Designing a nanobody against shikimate kinase

The target is shikimate kinase from a Planctomycetaceae bacterium, an enzyme of the pathway that makes aromatic amino acids. The site considered here spans several helices and nearby loops, mixing charged and hydrophobic side chains.

Target sequence: MIITLIGYRGCGKSSVAPLLADALQCEWVDSDAVIEERAGCSIRQIFESEGETGFRLRETETLQALTAADRASTSGCFVIAAGGGAILAERNRELMKNAGPVVWLDAPDATLAARIAGDINTASRRPSLTGQSVTDEVTAVMSIRRPIYLQTATITVDADANSPDEVCRLILSKLNRGNGAQEVRS

Starting nanobody: DVQLVESGGGLVNPGGSLRLSCAASGRTIRDRLYGWFRQAPGKEREFVVAIVGEDGGNDAVSLEGRFTISRDNAKNTVYLQINSLRPEDTAVYYCASENLSPDYDDDESSPRFYWGQGTLVTVSS

All structures and binding effects here are computed, and none has been measured. Numbering runs sequentially along each chain, without an antibody scheme. Every edit is in the binder, whose binding loops are CDR1, CDR2 and CDR3. The starting design, which has no reliable pose, is the initial running best.

1. The edits are R to N at position 32 (CDR1), E to D at position 54 (CDR2) and L to H at position 100 (CDR3), none with known contacts. How does this variant stack up against the running best? Prediction: roughly level, so the start stays. H100 hydrogen-bonds to target E52, while N32 grazes that residue and D54 grazes target A89, apparently too little to matter.

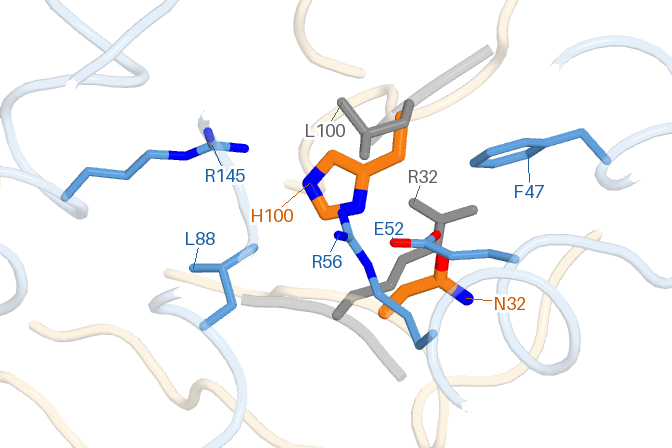
L to H at position 100 and R to N at position 32 near target E52, R56 and R145, with old side chains gray, new ones orange and target residues blue. Here and below, any dashes link polar atoms that lie close in one sampled model; the description keeps to bonds found in a majority of the models.

2. Would S to I at position 109 and F to I at position 113, both in the still unplaced CDR3, be preferred for engaging the target? Prediction: yes, the variant binds better and becomes the running best. I109 rests against target I43 and F47, and I113 against target A140 and V141. Covering these hydrophobic patches probably anchors the loop, though neither edit can be credited alone.

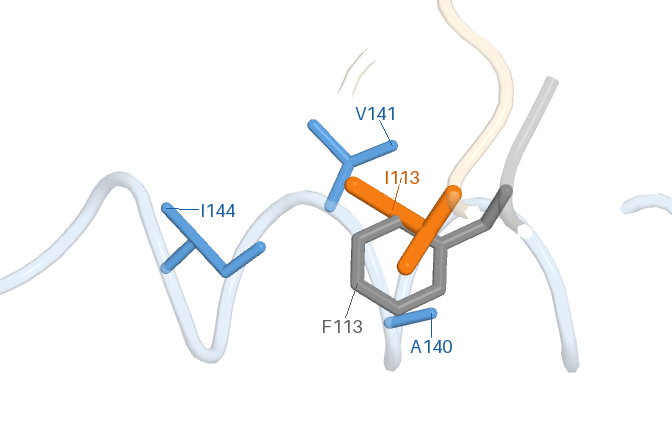
F to I at position 113, with target A140, V141 and I144.

3. G53 in CDR2 brushes target L88. With G to W at position 53, would binding suffer? Prediction: yes, and the edit is dropped. The variant has no reliable pose, perhaps because the large indole ring finds no room.

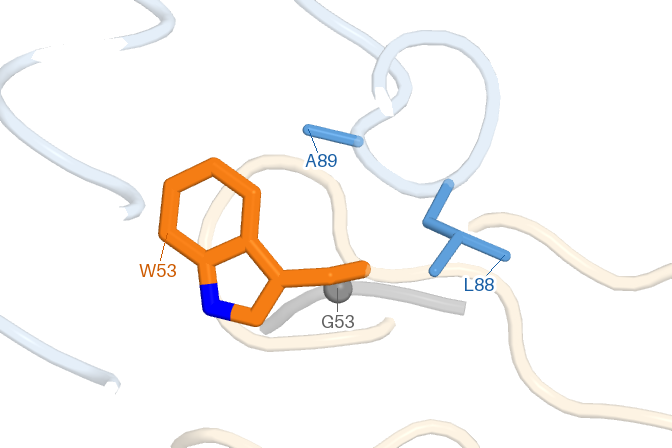
G to W at position 53, laid onto the earlier pose, with target L88 and A89.

4. D59 in CDR2 forms a salt bridge with target R93 but lies against the like-charged E90; A96 in CDR3 has no lasting contact. Do D to G at position 59 and A to M at position 96 compromise binding? Prediction: no, binding is intact but no better, so neither is kept. G59 loses both attraction and repulsion, while M96 reaches target I144. Gains and losses may cancel.

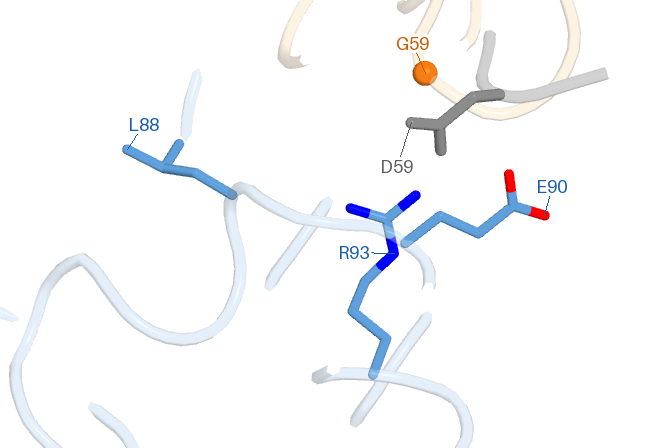
D to G at position 59, with target L88, E90 and R93.

5. L100 in CDR3 leans on target F47 and E52, with a backbone hydrogen bond to E52. How does L to D at position 100 compare? Prediction: ahead, making a new running best. D100 keeps that bond and forms salt bridges with target R56 and R145, which likely outweigh repulsion from E52. The pose shifts, and binder D103 gains a salt bridge to target R9 and a backbone hydrogen bond to R44.

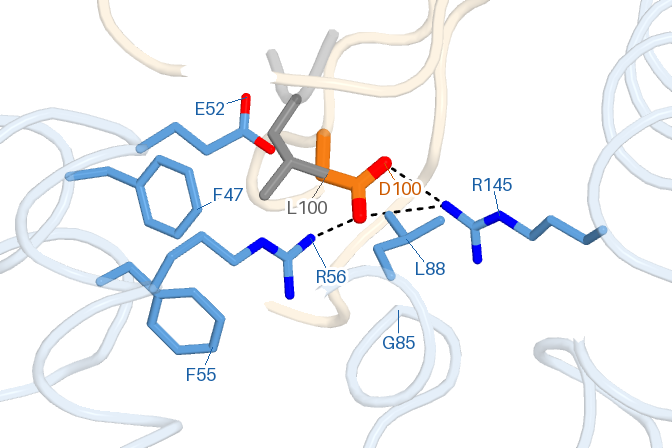
L to D at position 100, with target E52, R56 and R145.

6. A50 in CDR2 sits against target I144. Would A to V at position 50 be preferred? Prediction: no, the running best binds better and stays. Valine touches the same residue, and binder I109 even regains target F47, so the contacts do not explain the loss.

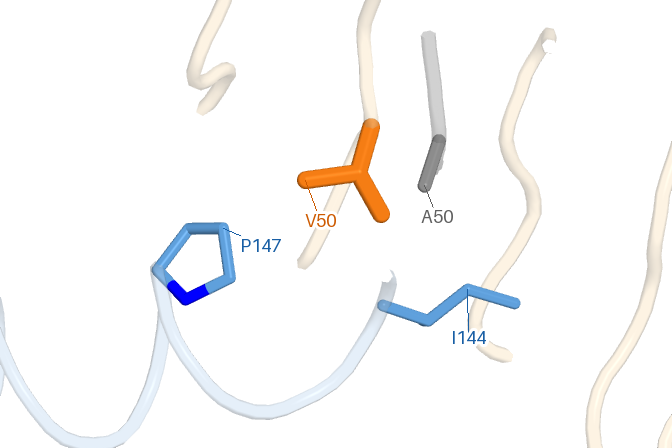
A to V at position 50, with target I144 and P147.

7. In CDR3, Y104 has a backbone hydrogen bond to target R44 and lies against R125, while P111 nestles against target Y8 and V141. With Y to P at position 104 and P to L at position 111, would binding suffer? Prediction: yes, severely, and both are discarded. No dependable pose remains. Proline restricts the backbone, so adding one and removing another may distort the loop.

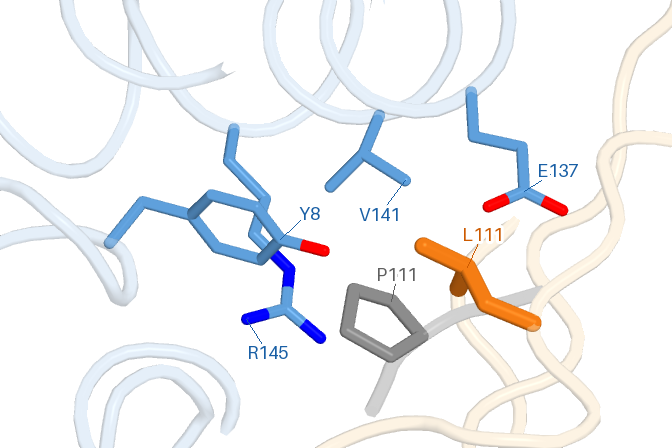
P to L at position 111, with target Y8, E137 and V141.

8. L33 in CDR1 touches target L88 and I144; R112 in CDR3 pairs with target E137, near the like-charged R126. Do L to A at position 33 and R to Y at position 112 compromise binding? Prediction: yes, badly, so the running best stands. The pose becomes uncertain. Reduced packing, the lost positive charge, or both could be responsible.

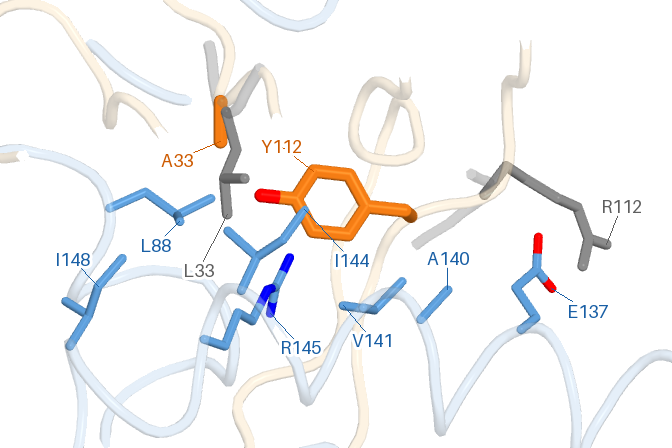
R to Y at position 112 and L to A at position 33, laid onto the earlier pose, with target L88, E137 and I144.

9. In CDR3, N99 skims target E52, and D107 makes a salt bridge with target R44. How do N to G at position 99 and D to F at position 107 stack up? Prediction: far behind, and neither is kept. The variant cannot be placed with confidence. Phenylalanine cannot replace the charge pair, and glycine may loosen the loop.

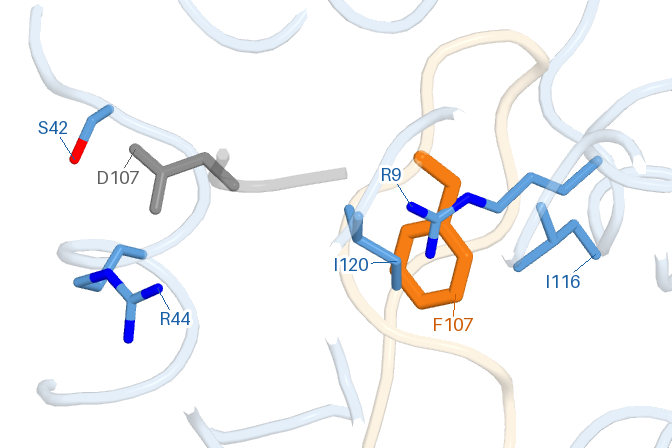
D to F at position 107, laid onto the earlier pose, with target R9 and R44.

10. E54 in CDR2 has no lasting contact. In CDR3, D107 pairs with target R44, and I113 covers target A140 and V141, with a backbone hydrogen bond to E137. Would E to M at position 54, D to Y at position 107 and I to R at position 113 be preferred? Prediction: no, the running best binds far better and stays. No convincing pose emerges. An aromatic again displaces D107, but putting a charge on a hydrophobic patch is also suspect.

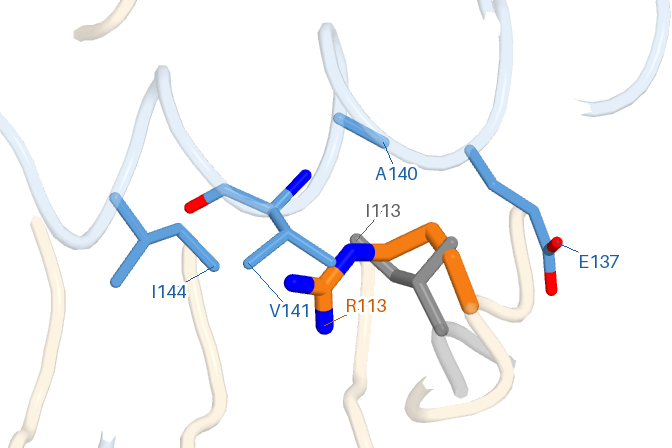
I to R at position 113, with target E137, A140 and V141.

11. R27 in CDR1 makes no steady contact, while I109 in CDR3 touches target I43 and F55. With R to F at position 27 and I to Y at position 109, would binding suffer? Prediction: yes, greatly, and both are dropped. F27 stays unengaged, and Y109 meets target I120 and E137 in a shifted pose. Binder R112 gains a backbone hydrogen bond to E137, but D100 loses its bond to target E52, and D103 its links to R9 and R44. Tyrosine may fit the isoleucine's place poorly.

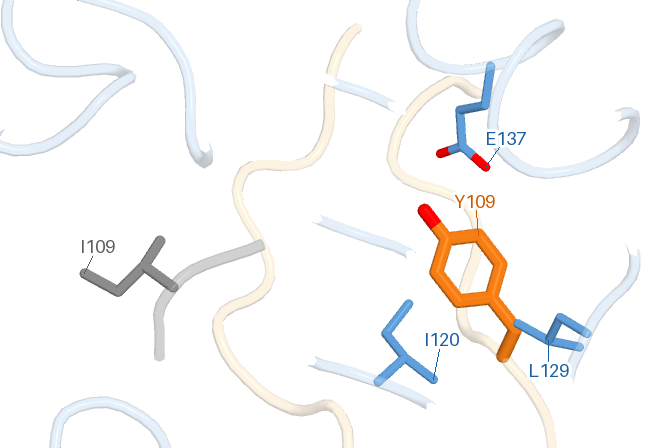
I to Y at position 109, the old binder laid onto the new pose, with target I120, L129 and E137.

12. S101 in CDR3 just reaches target F47. Does S to Y at position 101 compromise binding? Prediction: no, it holds about level, and serine stays. Tyrosine also only grazes F47, so its ring seems to add little.

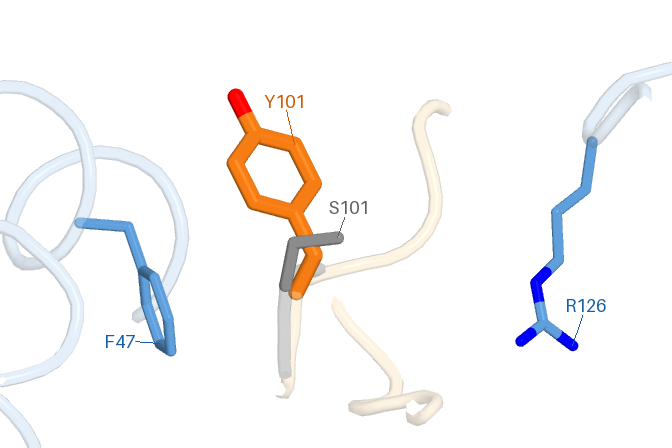
S to Y at position 101, with target F47 and R126.

13. In CDR2, V52 touches target I148 and N58 has no steady partner; D100 in CDR3 pairs with target R56 and R145. How do V to L at position 52, N to F at position 58 and D to E at position 100 compare? Prediction: ahead, and all are carried forward. L52 and E100 preserve the old contacts, while F58 settles against target I148 and Q151. Binder G56 gains a backbone hydrogen bond to target R93, and D59 escapes target E90. The added packing plausibly helps, but no edit is isolated.

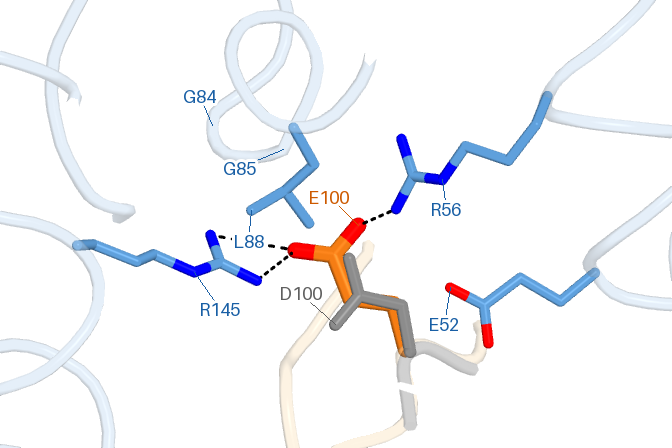
D to E at position 100, with target E52, R56 and R145.

14. G56 in CDR2 has that bond to target R93, and E100 in CDR3 bridges target R56 and R145. Would G to N at position 56 and E to L at position 100 be preferred? Prediction: no, the running best binds far better and remains. N56 loses contact, and L100 trades salt bridges for packing against target F47, E52 and F55. The pose shifts, breaking contacts with target I43, R44 and I144. Together with trial 5, this suggests position 100 needs an acid.

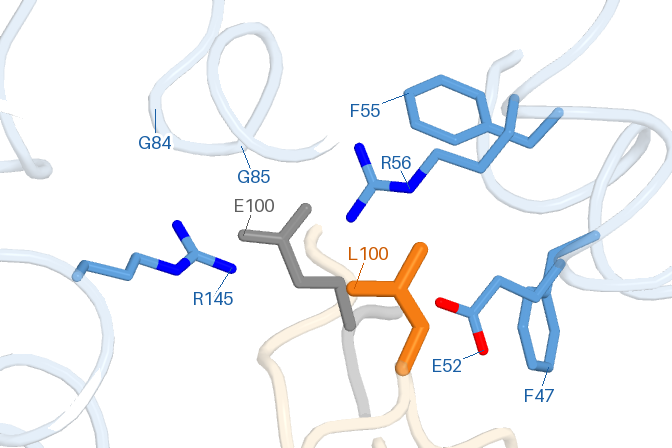
E to L at position 100, with target F47, F55, R56 and R145.

15. G53 in CDR2 now lacks a steady contact, and Y104 in CDR3 has a backbone hydrogen bond to target R44. With G to A at position 53 and Y to D at position 104, would binding suffer? Prediction: no, it improves, giving a new running best. A53 gains no partner and D104 keeps the bond, so the contacts leave this unexplained. An acid may suit the nearby target arginines.

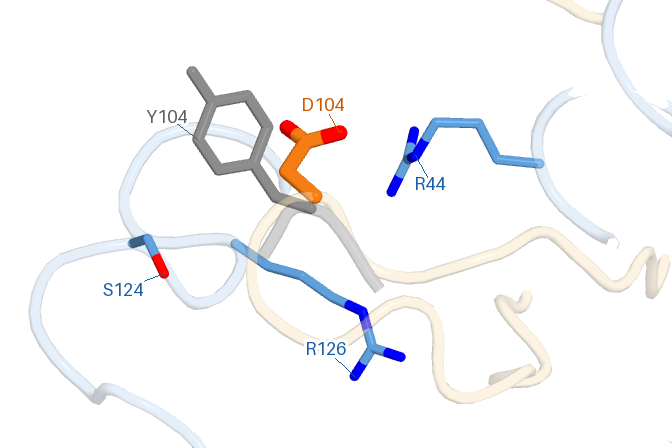
Y to D at position 104, with target R44, S124 and R126.

16. L33 in CDR1 touches target I144, E54 in CDR2 is unengaged, and S110 in CDR3 hydrogen-bonds to target R9. Do L to T at position 33, E to D at position 54 and S to V at position 110 compromise binding? Prediction: no, they strengthen it and are kept. T33 retains I144, D54 hydrogen-bonds to the backbone of target E90 despite their like charges, and V110 lies against R9. Binder E108 replaces D103 as R9's salt-bridge partner, while binder D55 and G56 lose backbone bonds to E90 and R93. Which edit helps is unclear.

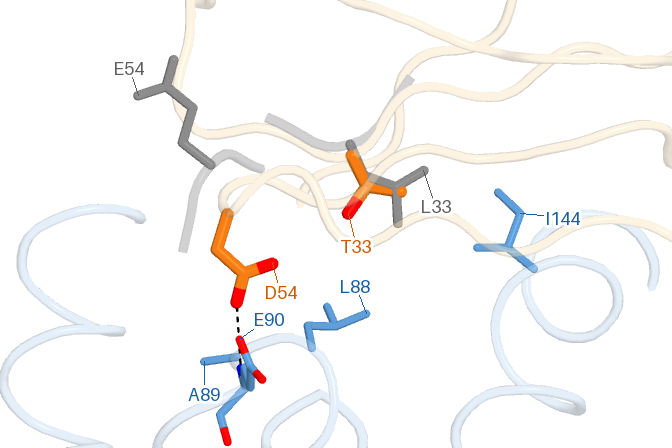
L to T at position 33 and E to D at position 54, with target L88, E90 and I144.

The trial 16 design is the overall best, with a confidently modelled interface and far better predicted binding than the start.

Final nanobody: DVQLVESGGGLVNPGGSLRLSCAASGRTIRDRTYGWFRQAPGKEREFVVAILADDGGFDAVSLEGRFTISRDNAKNTVYLQINSLRPEDTAVYYCASENESPDDDDDEIVPRIYWGQGTLVTVSS

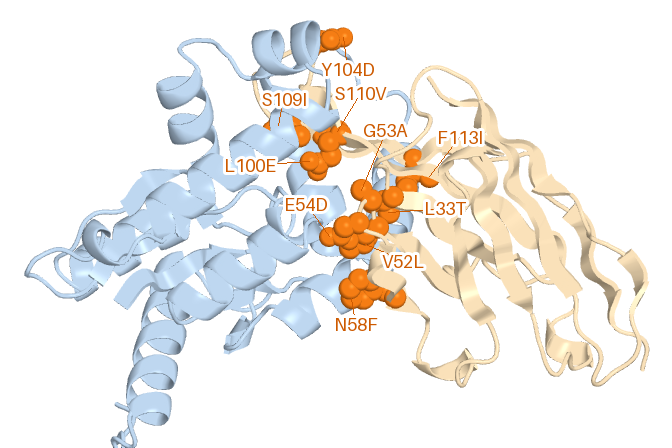
The whole final complex, target pale blue and binder pale orange, with side chains that differ from the start as orange spheres.

What does this target want? The predictions favor a CDR3 that combines acids with hydrophobic anchors. An acid at binder position 100 meets target R56 and R145, supported by E98 at R145 and E108 at R9, while binder R112 pairs with target E137. Binder I109 and P102 cover target I43 and F47, P111 meets Y8 and V141, and I113 covers A140 and V141. Backbone hydrogen bonds from binder D103 and D106 hold target R44.

Outside CDR3, the models favor hydrophobic cover for target I144 and I148, supplied by binder T33, A50, L52 and F58 and the framework's F37 and F47. They favor keeping positions 50 and 53 small, since valine and tryptophan respectively weaken predicted binding. They also argue against leucine at 100 and, less certainly because the edits came in groups, against aromatics at 107, 109 or 112, arginine at 113, alanine at 33, adding proline at 104 and removing it at 111.